User: What chemical problem does this site on the CRISPR-associated endoribonuclease Cas2 pose for a nanobody?

Target sequence: MYVILIYDMDSKRVGKMLKLCRQYLNWIQNSVFEGEISPSRLKKLSAKMKMIMNEDYDSIIIFKHRQKIEMNREVIGVERNPLDKFL

Starting nanobody: EVQLVESGGGLVKPGGSLRLSCAASGFTVSTYFMAWFRQAPGKEREFVSAIFRSGNIYYARSVKGRFTISRDNAKNSLYLQMNSLRAEDTAVYYCAASKPGKIVESLDSFAYWGQGTLVTVSS

Structure prediction before any mutation:
Amino acid sequence: MYVILIYDMDSKRVGKMLKLCRQYLNWIQNSVFEGEISPSRLKKLSAKMKMIMNEDYDSIIIFKHRQKIEMNREVIGVERNPLDKFL
Amino acid sequence: EVQLVESGGGLVKPGGSLRLSCAASGFTVSTYFMAWFRQAPGKEREFVSAIFRSGNIYYARSVKGRFTISRDNAKNSLYLQMNSLRAEDTAVYYCAASKPGKIVESLDSFAYWGQGTLVTVSS
Repeated sequence: MYVILIYDMDSKRVGKMLKLCRQYLNWIQNSVFEGEISPSRLKKLSAKMKMIMNEDYDSIIIFKHRQKIEMNREVIGVERNPLDKFL
Repeated sequence: EVQLVESGGGLVKPGGSLRLSCAASGFTVSTYFMAWFRQAPGKEREFVSAIFRSGNIYYARSVKGRFTISRDNAKNSLYLQMNSLRAEDTAVYYCAASKPGKIVESLDSFAYWGQGTLVTVSS
């Protein structure tokens, strides 16, 4: 399956999360990763991410598709800085 | 008890604007992952925009540059300002929330949904 993974977490944990996610997916920008991954590897990645994240503050969202198709680019836009979007 | 109530939908001409509101109770909007989704007739519910606890914002490519997500902690509300509306934007718009510390992998991962507000873009 093809996934787009985005996380939002405290700077204290960002480095560890980046190193983890790069083992499974391609780093695109900031806290955004994408790539082909098997369901079993995604489950393993998710379990490891939960060990790093803080349950009170951190958030992770994963968009899933069967294969990389042009629809990924039509459904989700990714922005690095909210202030850059609306000035 | 957590509730999300959307409002602000209606009929608008192409090129027009609408502002949707999502009033939250039972939690503080600035502490949750908050998102807007929409569902057009006969289609699956699709992502529109999200705001993370940190204030980081993401948009679906189809709405980037036209829609603005925001939140107001004083009113405990989430907003979606929709500009340059097109016929393709016609849908029921839903507000959704997820606690921090969760991995959101599907629509089922959101613990809380509003009932939706209809937006119709037609000449």

Expert: The site mixes hydrophobic strands with acidic loops, so a binder has to cover greasy side chains while satisfying nearby polar groups. All structures and binding effects here are computed and would need experiments to confirm them. Numbering runs sequentially along each chain, not by an antibody scheme.

User: What if the binder takes phenylalanine 33 to serine and isoleucine 57 to threonine?

Expert: This candidate is predicted to bind worse. Phe33 in CDR1 rests on target Ile61, while Ile57 in CDR2 grazes target Glu79. Serine may give up hydrophobic cover, but no reliable pose shows this.

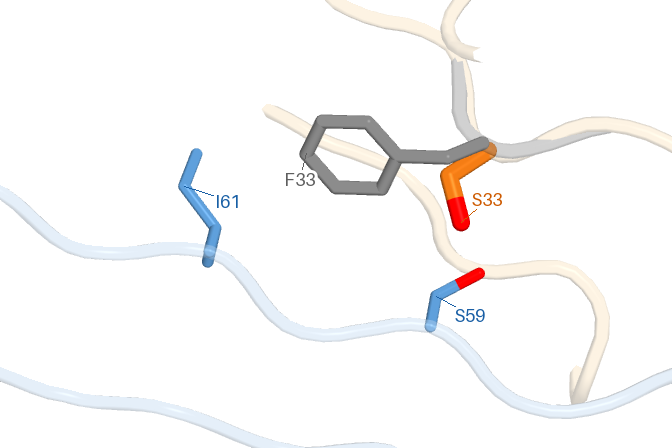
Phenylalanine 33 to serine, overlaid on the earlier pose, with the old side chain gray, the new orange, and target Ser59 and Ile61 blue. Only one of the repeated predictions is pictured each time, with dashes for its possible hydrogen bonds; the description keeps to bonds found in a majority of the models.

User: And proline 100 to histidine with isoleucine 103 to glutamate?

Expert: A predicted loss. In CDR3, Pro100 lies against target Asp56 and Tyr57, and Ile103 nestles among target residues including Met49, Ile60 and Ile62. Burying a charge there is probably costly, though the new arrangement is uncertain and neither swap is isolated.

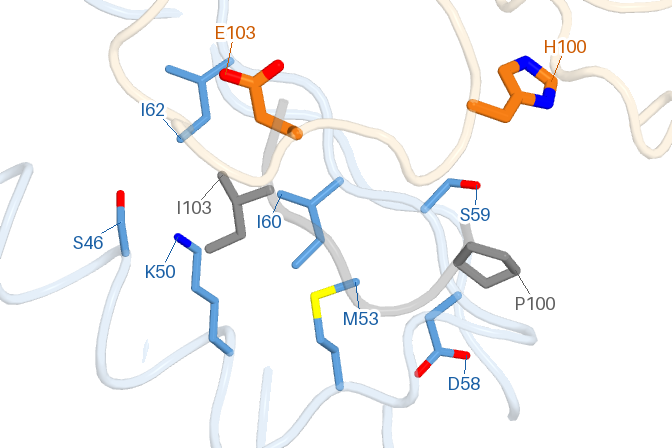
Proline 100 to histidine and isoleucine 103 to glutamate, near target Lys50, Ile60 and Ile62.

User: Phenylalanine 33 to tyrosine, plus lysine 102 to arginine?

Expert: The pair scores below the start. One swap adds a hydroxyl to the ring against target Ile61; the other enlarges a CDR3 residue that skims target Met53 and Asp58. Without a dependable pose, the cause stays open.

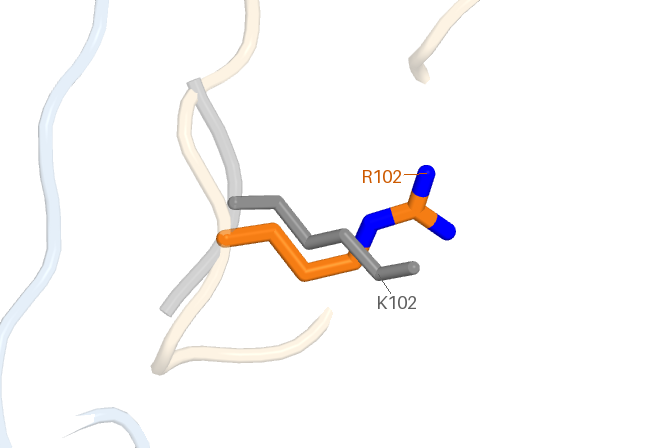
Lysine 102 to arginine, with no target residue close enough to draw.

User: Isoleucine 57 to threonine, with aspartate 108 to asparagine?

Expert: Predicted binding is about unchanged, so the start stays. Binder position 57 trades a faint touch on target Glu79 for one on Val78, and position 108 in CDR3 has no steady partner. This suggests Ser33 is the costly swap in the first candidate.

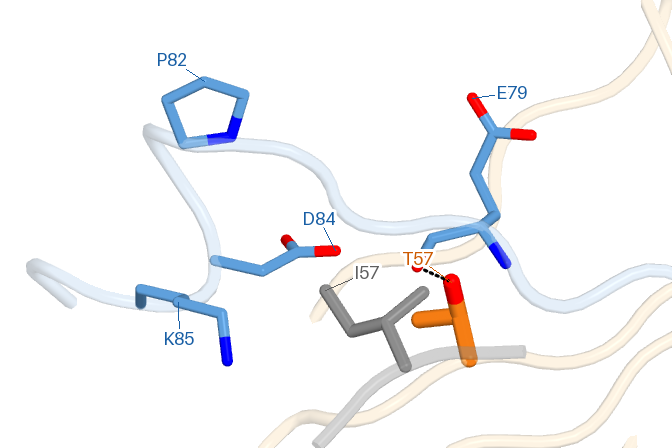
Isoleucine 57 to threonine, near target Glu79, Pro82 and Asp84.

User: How about tyrosine 59 to tryptophan and glycine 101 to arginine?

Expert: The modelled interaction gets weaker. Both original residues make backbone-to-backbone hydrogen bonds, Tyr59 in CDR2 with target Gly77, and Gly101 in CDR3 with target Glu55 and Asp58. Added bulk might disturb either, but the new contacts are unresolved.

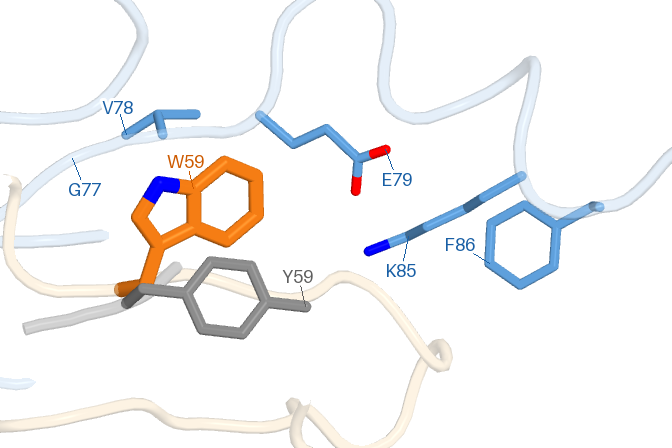
Tyrosine 59 to tryptophan, near target Gly77, Val78 and Glu79.

User: Tyrosine 58 to tryptophan with glycine 101 to aspartate?

Expert: A large predicted loss. Tyr58 in CDR2 covers target Ile6 and Val78. Tryptophan may crowd that patch, and aspartate may be repelled by the target's acidic loop, though this candidate cannot be placed reliably.

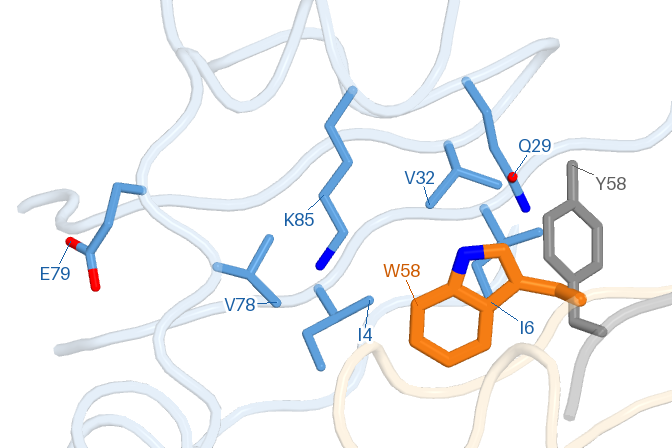
Tyrosine 58 to tryptophan, near target Ile6, Val32 and Val78.

User: What does phenylalanine 52 to asparagine do alone?

Expert: It is predicted to weaken binding. Phe52 in CDR2 spreads across target Ile6, Asp8, Ser59 and Ile61. The new pose is uncertain, but a small polar amide probably cannot replace that ring.

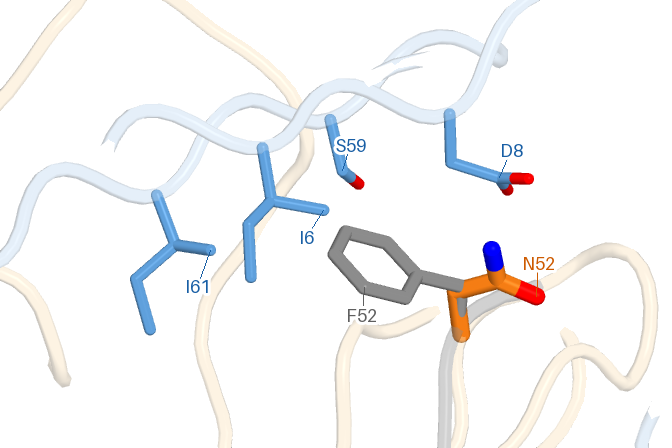
Phenylalanine 52 to asparagine, overlaid on the earlier pose, with target Ile6, Asp8, Ser59 and Ile61.

User: And tyrosine 58 to proline?

Expert: It scores below the start. Proline removes the ring lying on target Ile6 and Val78 and may distort the binder's backbone, although no trustworthy structure emerges.

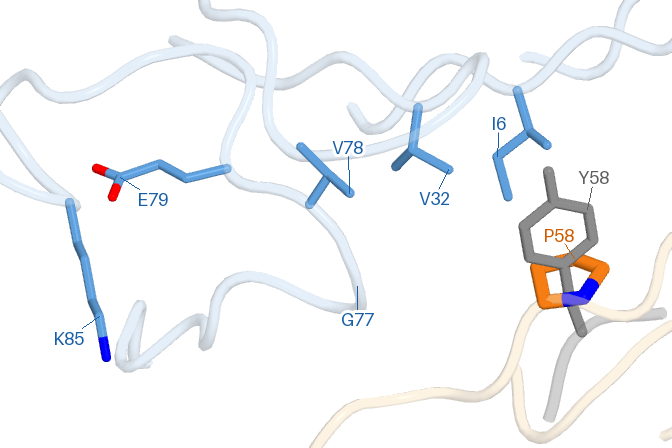
Tyrosine 58 to proline, near target Ile6, Val32 and Val78.

User: Tyrosine 58 to asparagine, together with glycine 101 to leucine?

Expert: This is predicted to bind worse. The binder adopts a different pose, where Asn58 only brushes target Ile6 and Val32, and Leu101 loses glycine's bonds to target Glu55 and Asp58. Either loss could matter.

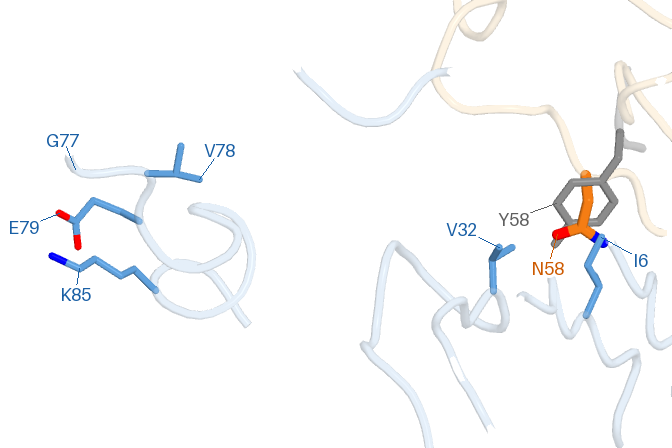
Tyrosine 58 to asparagine, near target Ile6, Val32 and Val78.

User: Phenylalanine 52 to arginine and glycine 55 to serine?

Expert: The modelled interaction gets far weaker. Gly55 in CDR2 has no steady contact, whereas arginine puts a charge where Phe52 meets target Ile6 and Ile61. That mismatch is plausible, but the pose is unsettled and serine may contribute.

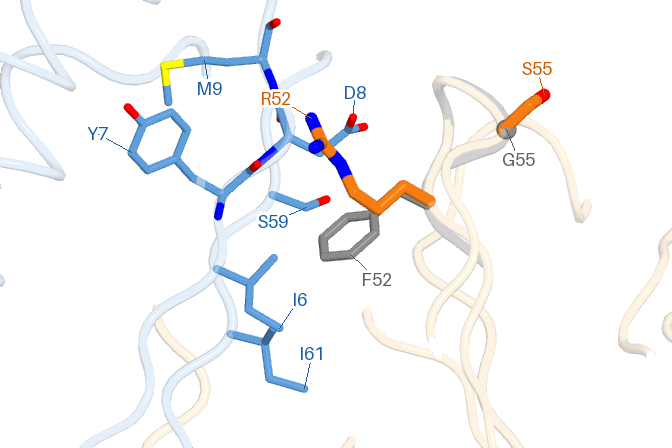
Phenylalanine 52 to arginine and glycine 55 to serine, overlaid on the earlier pose, with target Ile6, Asp8 and Ile61.

User: What about glycine 101 to asparagine by itself?

Expert: A predicted loss, with no clear pose. Glycine's backbone bonds to target Glu55 and Asp58 may require a close approach that a side chain obstructs.

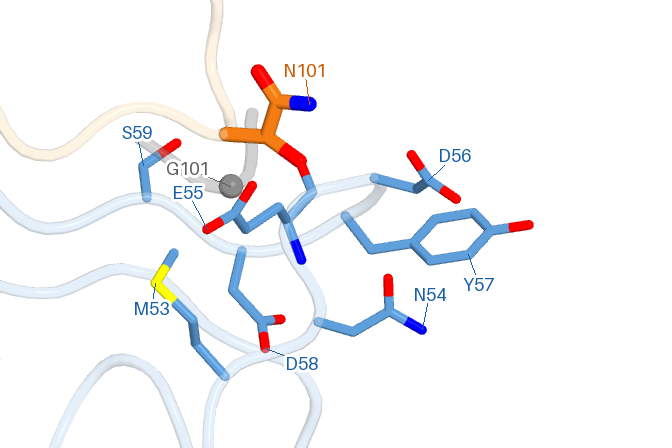
Glycine 101 to asparagine, near target Glu55, Asp56 and Asp58.

User: Glycine 101 to valine?

Expert: Valine is predicted to weaken binding. Its contacts are uncertain, but a branched side chain restricts the backbone, perhaps preventing the shape that reaches target Glu55 and Asp58.

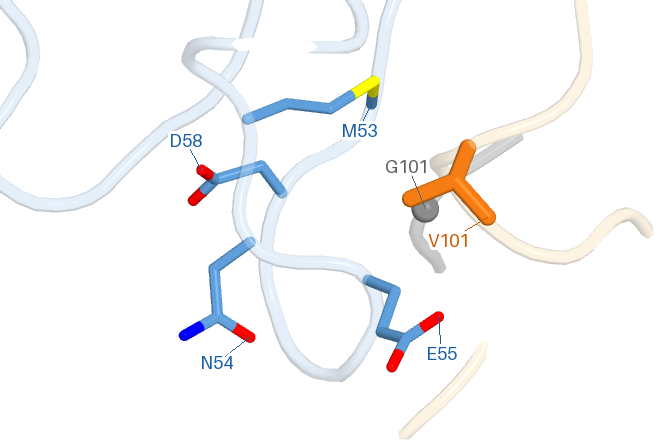
Glycine 101 to valine, overlaid on the earlier pose, with target Met53, Glu55 and Asp58.

User: Glycine 101 to glutamate?

Expert: This also scores below the start and lacks a reliable pose. Polar, hydrophobic and charged replacements all lose, suggesting that room or flexibility beside target Glu55 and Asp58 matters more than charge alone.

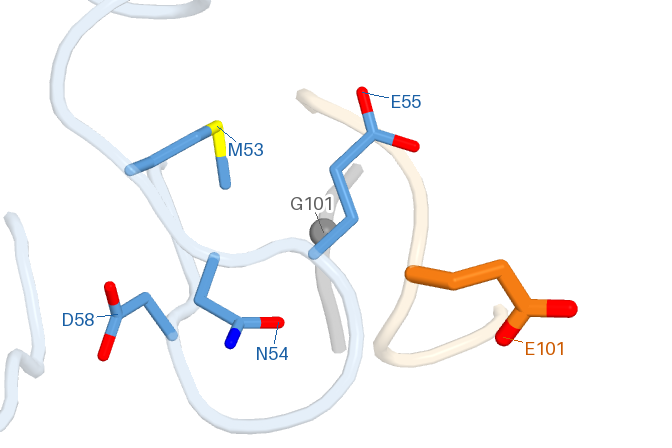
Glycine 101 to glutamate, near target Asn54, Glu55 and Asp58.

User: Serine 98 to alanine with alanine 111 to serine?

Expert: A predicted gain, and both swaps carry forward into the best design so far. Neither CDR3 position steadily touches the target before or after, so contacts do not explain it.

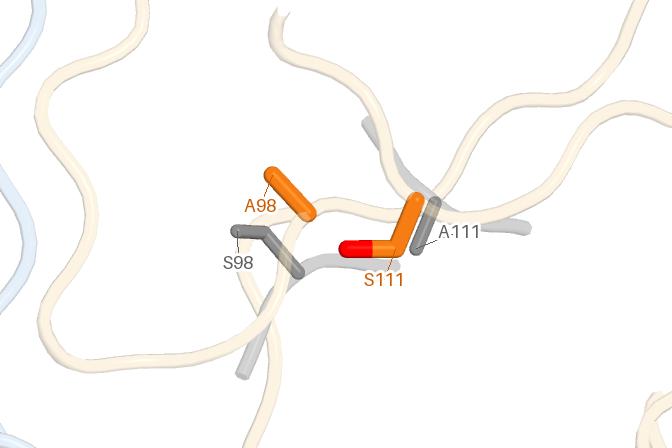
Serine 98 to alanine and alanine 111 to serine, with no target residue close enough to draw.

User: Arginine 53 to lysine and serine 54 to lysine?

Expert: The candidate scores below the best design so far. In CDR2, Lys53 keeps arginine's hydrogen bond to the backbone of target Asp56 and its contact with Tyr57. Lys54 keeps a backbone bond to target Asp8 but loses serine's side-chain bond, and the pose shifts. The missing hydroxyl may be responsible, though it is not tested alone.

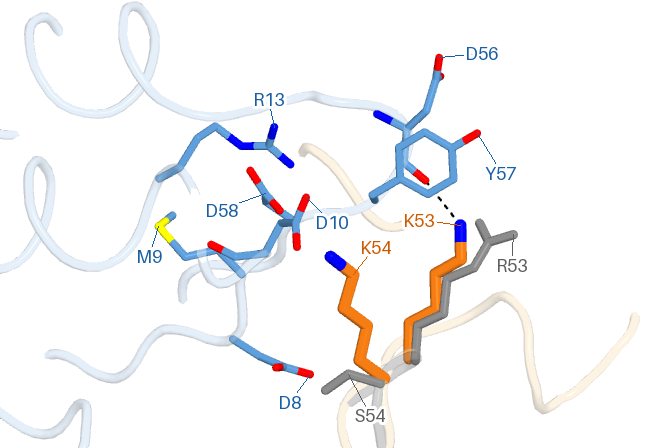
Arginine 53 to lysine and serine 54 to lysine, with the old binder overlaid on the new pose, near target Asp8, Asp56 and Tyr57.

User: Phenylalanine 33 to leucine?

Expert: This is predicted to strengthen binding, and it is kept. Phenylalanine presses on target Ile61, whereas leucine only lightly meets target Ser59 and Ile61. Lighter contact does not itself explain the gain; a smaller residue that stays hydrophobic may simply fit more easily.

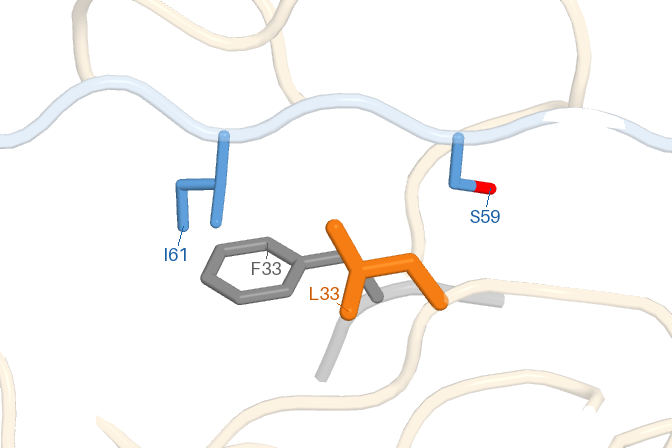
Phenylalanine 33 to leucine, beside target Ser59 and Ile61.

User: Tyrosine 58 to valine and lysine 102 to proline?

Expert: Together they are predicted to bind far worse. Tyr58 now covers target Ile6, Val32 and Val75, but valine reaches only Ile6. Pro102, like lysine, makes only glancing contacts. As the pose shifts, binder Asn56 gains a hydrogen bond to target Asp8, but binder Ser54 loses its backbone bond there and binder Pro100 leaves target Asp56 and Tyr57. Either swap could drive this.

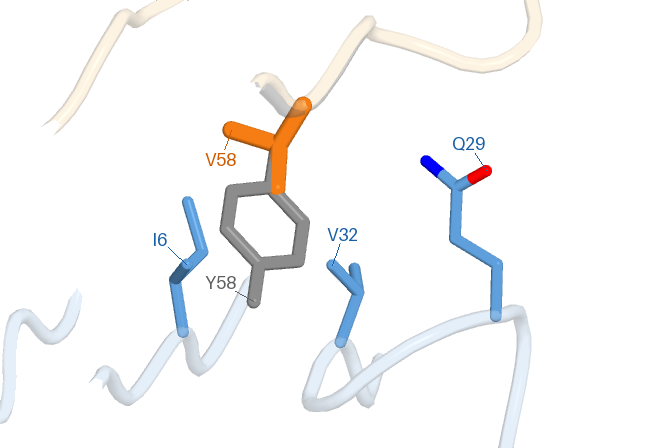
Tyrosine 58 to valine, with the old binder overlaid on the new pose, near target Ile6, Gln29 and Val32.

User: Lysine 102 to threonine with serine 109 to aspartate?

Expert: The modelled interaction gets stronger, and both swaps stay. Where lysine skims the surface, Thr102 forms a backbone-to-backbone hydrogen bond with target Ile60. Position 109 in CDR3 has no steady contact either way. Elsewhere, binder Leu33 settles against target Ser59, and binder Asn56 and Glu105 gain hydrogen bonds to target Asp8 and Ser46, respectively. Threonine's preference for extended strands may help, but its share is not isolated.

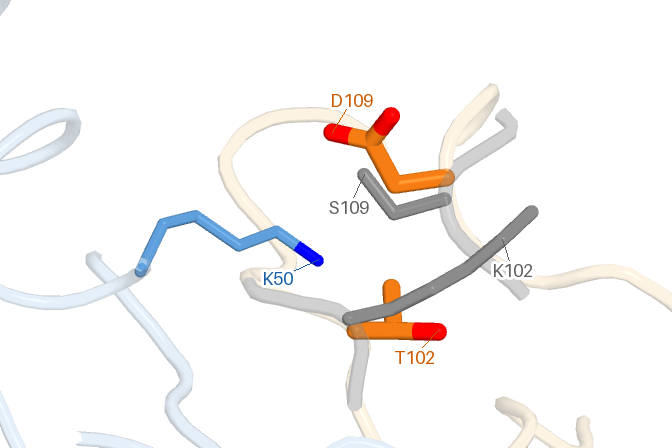
Lysine 102 to threonine and serine 109 to aspartate, with target Lys50.

User: Which design comes out best overall?

Expert: It combines phenylalanine 33 to leucine, serine 98 to alanine, lysine 102 to threonine, serine 109 to aspartate and alanine 111 to serine. It is predicted to bind far better than the start, with a confidently modelled interface.

Final sequence: EVQLVESGGGLVKPGGSLRLSCAASGFTVSTYLMAWFRQAPGKEREFVSAIFRSGNIYYARSVKGRFTISRDNAKNSLYLQMNSLRAEDTAVYYCAAAKPGTIVESLDDFSYWGQGTLVTVSS

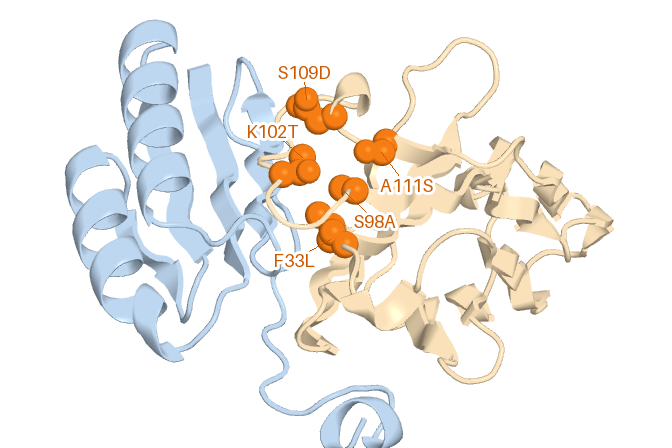
The whole final complex, with the target pale blue, the binder pale orange and the changed side chains as orange spheres.

User: What does this target want from a binder?

Expert: The predictions favor a CDR3 that pairs with the target's backbone: Gly101 with target Glu55 and Asp58, Thr102 with target Ile60, and Val104 with target Ile60 and Ile62. Alongside, hydrophobic binder Ile103 sits between the target's helix and strand, and binder Glu105 forms a salt bridge with target Lys64.

In CDR2, they favor aromatic Phe52 and Tyr58 over target Ile6, with small polar Ser54 and Asn56 bonding to target Asp8. At binder position 33, leucine is preferred to phenylalanine.

They argue against a side chain at binder position 101 and against removing the rings at 52 and 58. Less certainly, since the evidence comes from paired swaps, they disfavor a charge at 103, lysine at 54 and tryptophan at 58.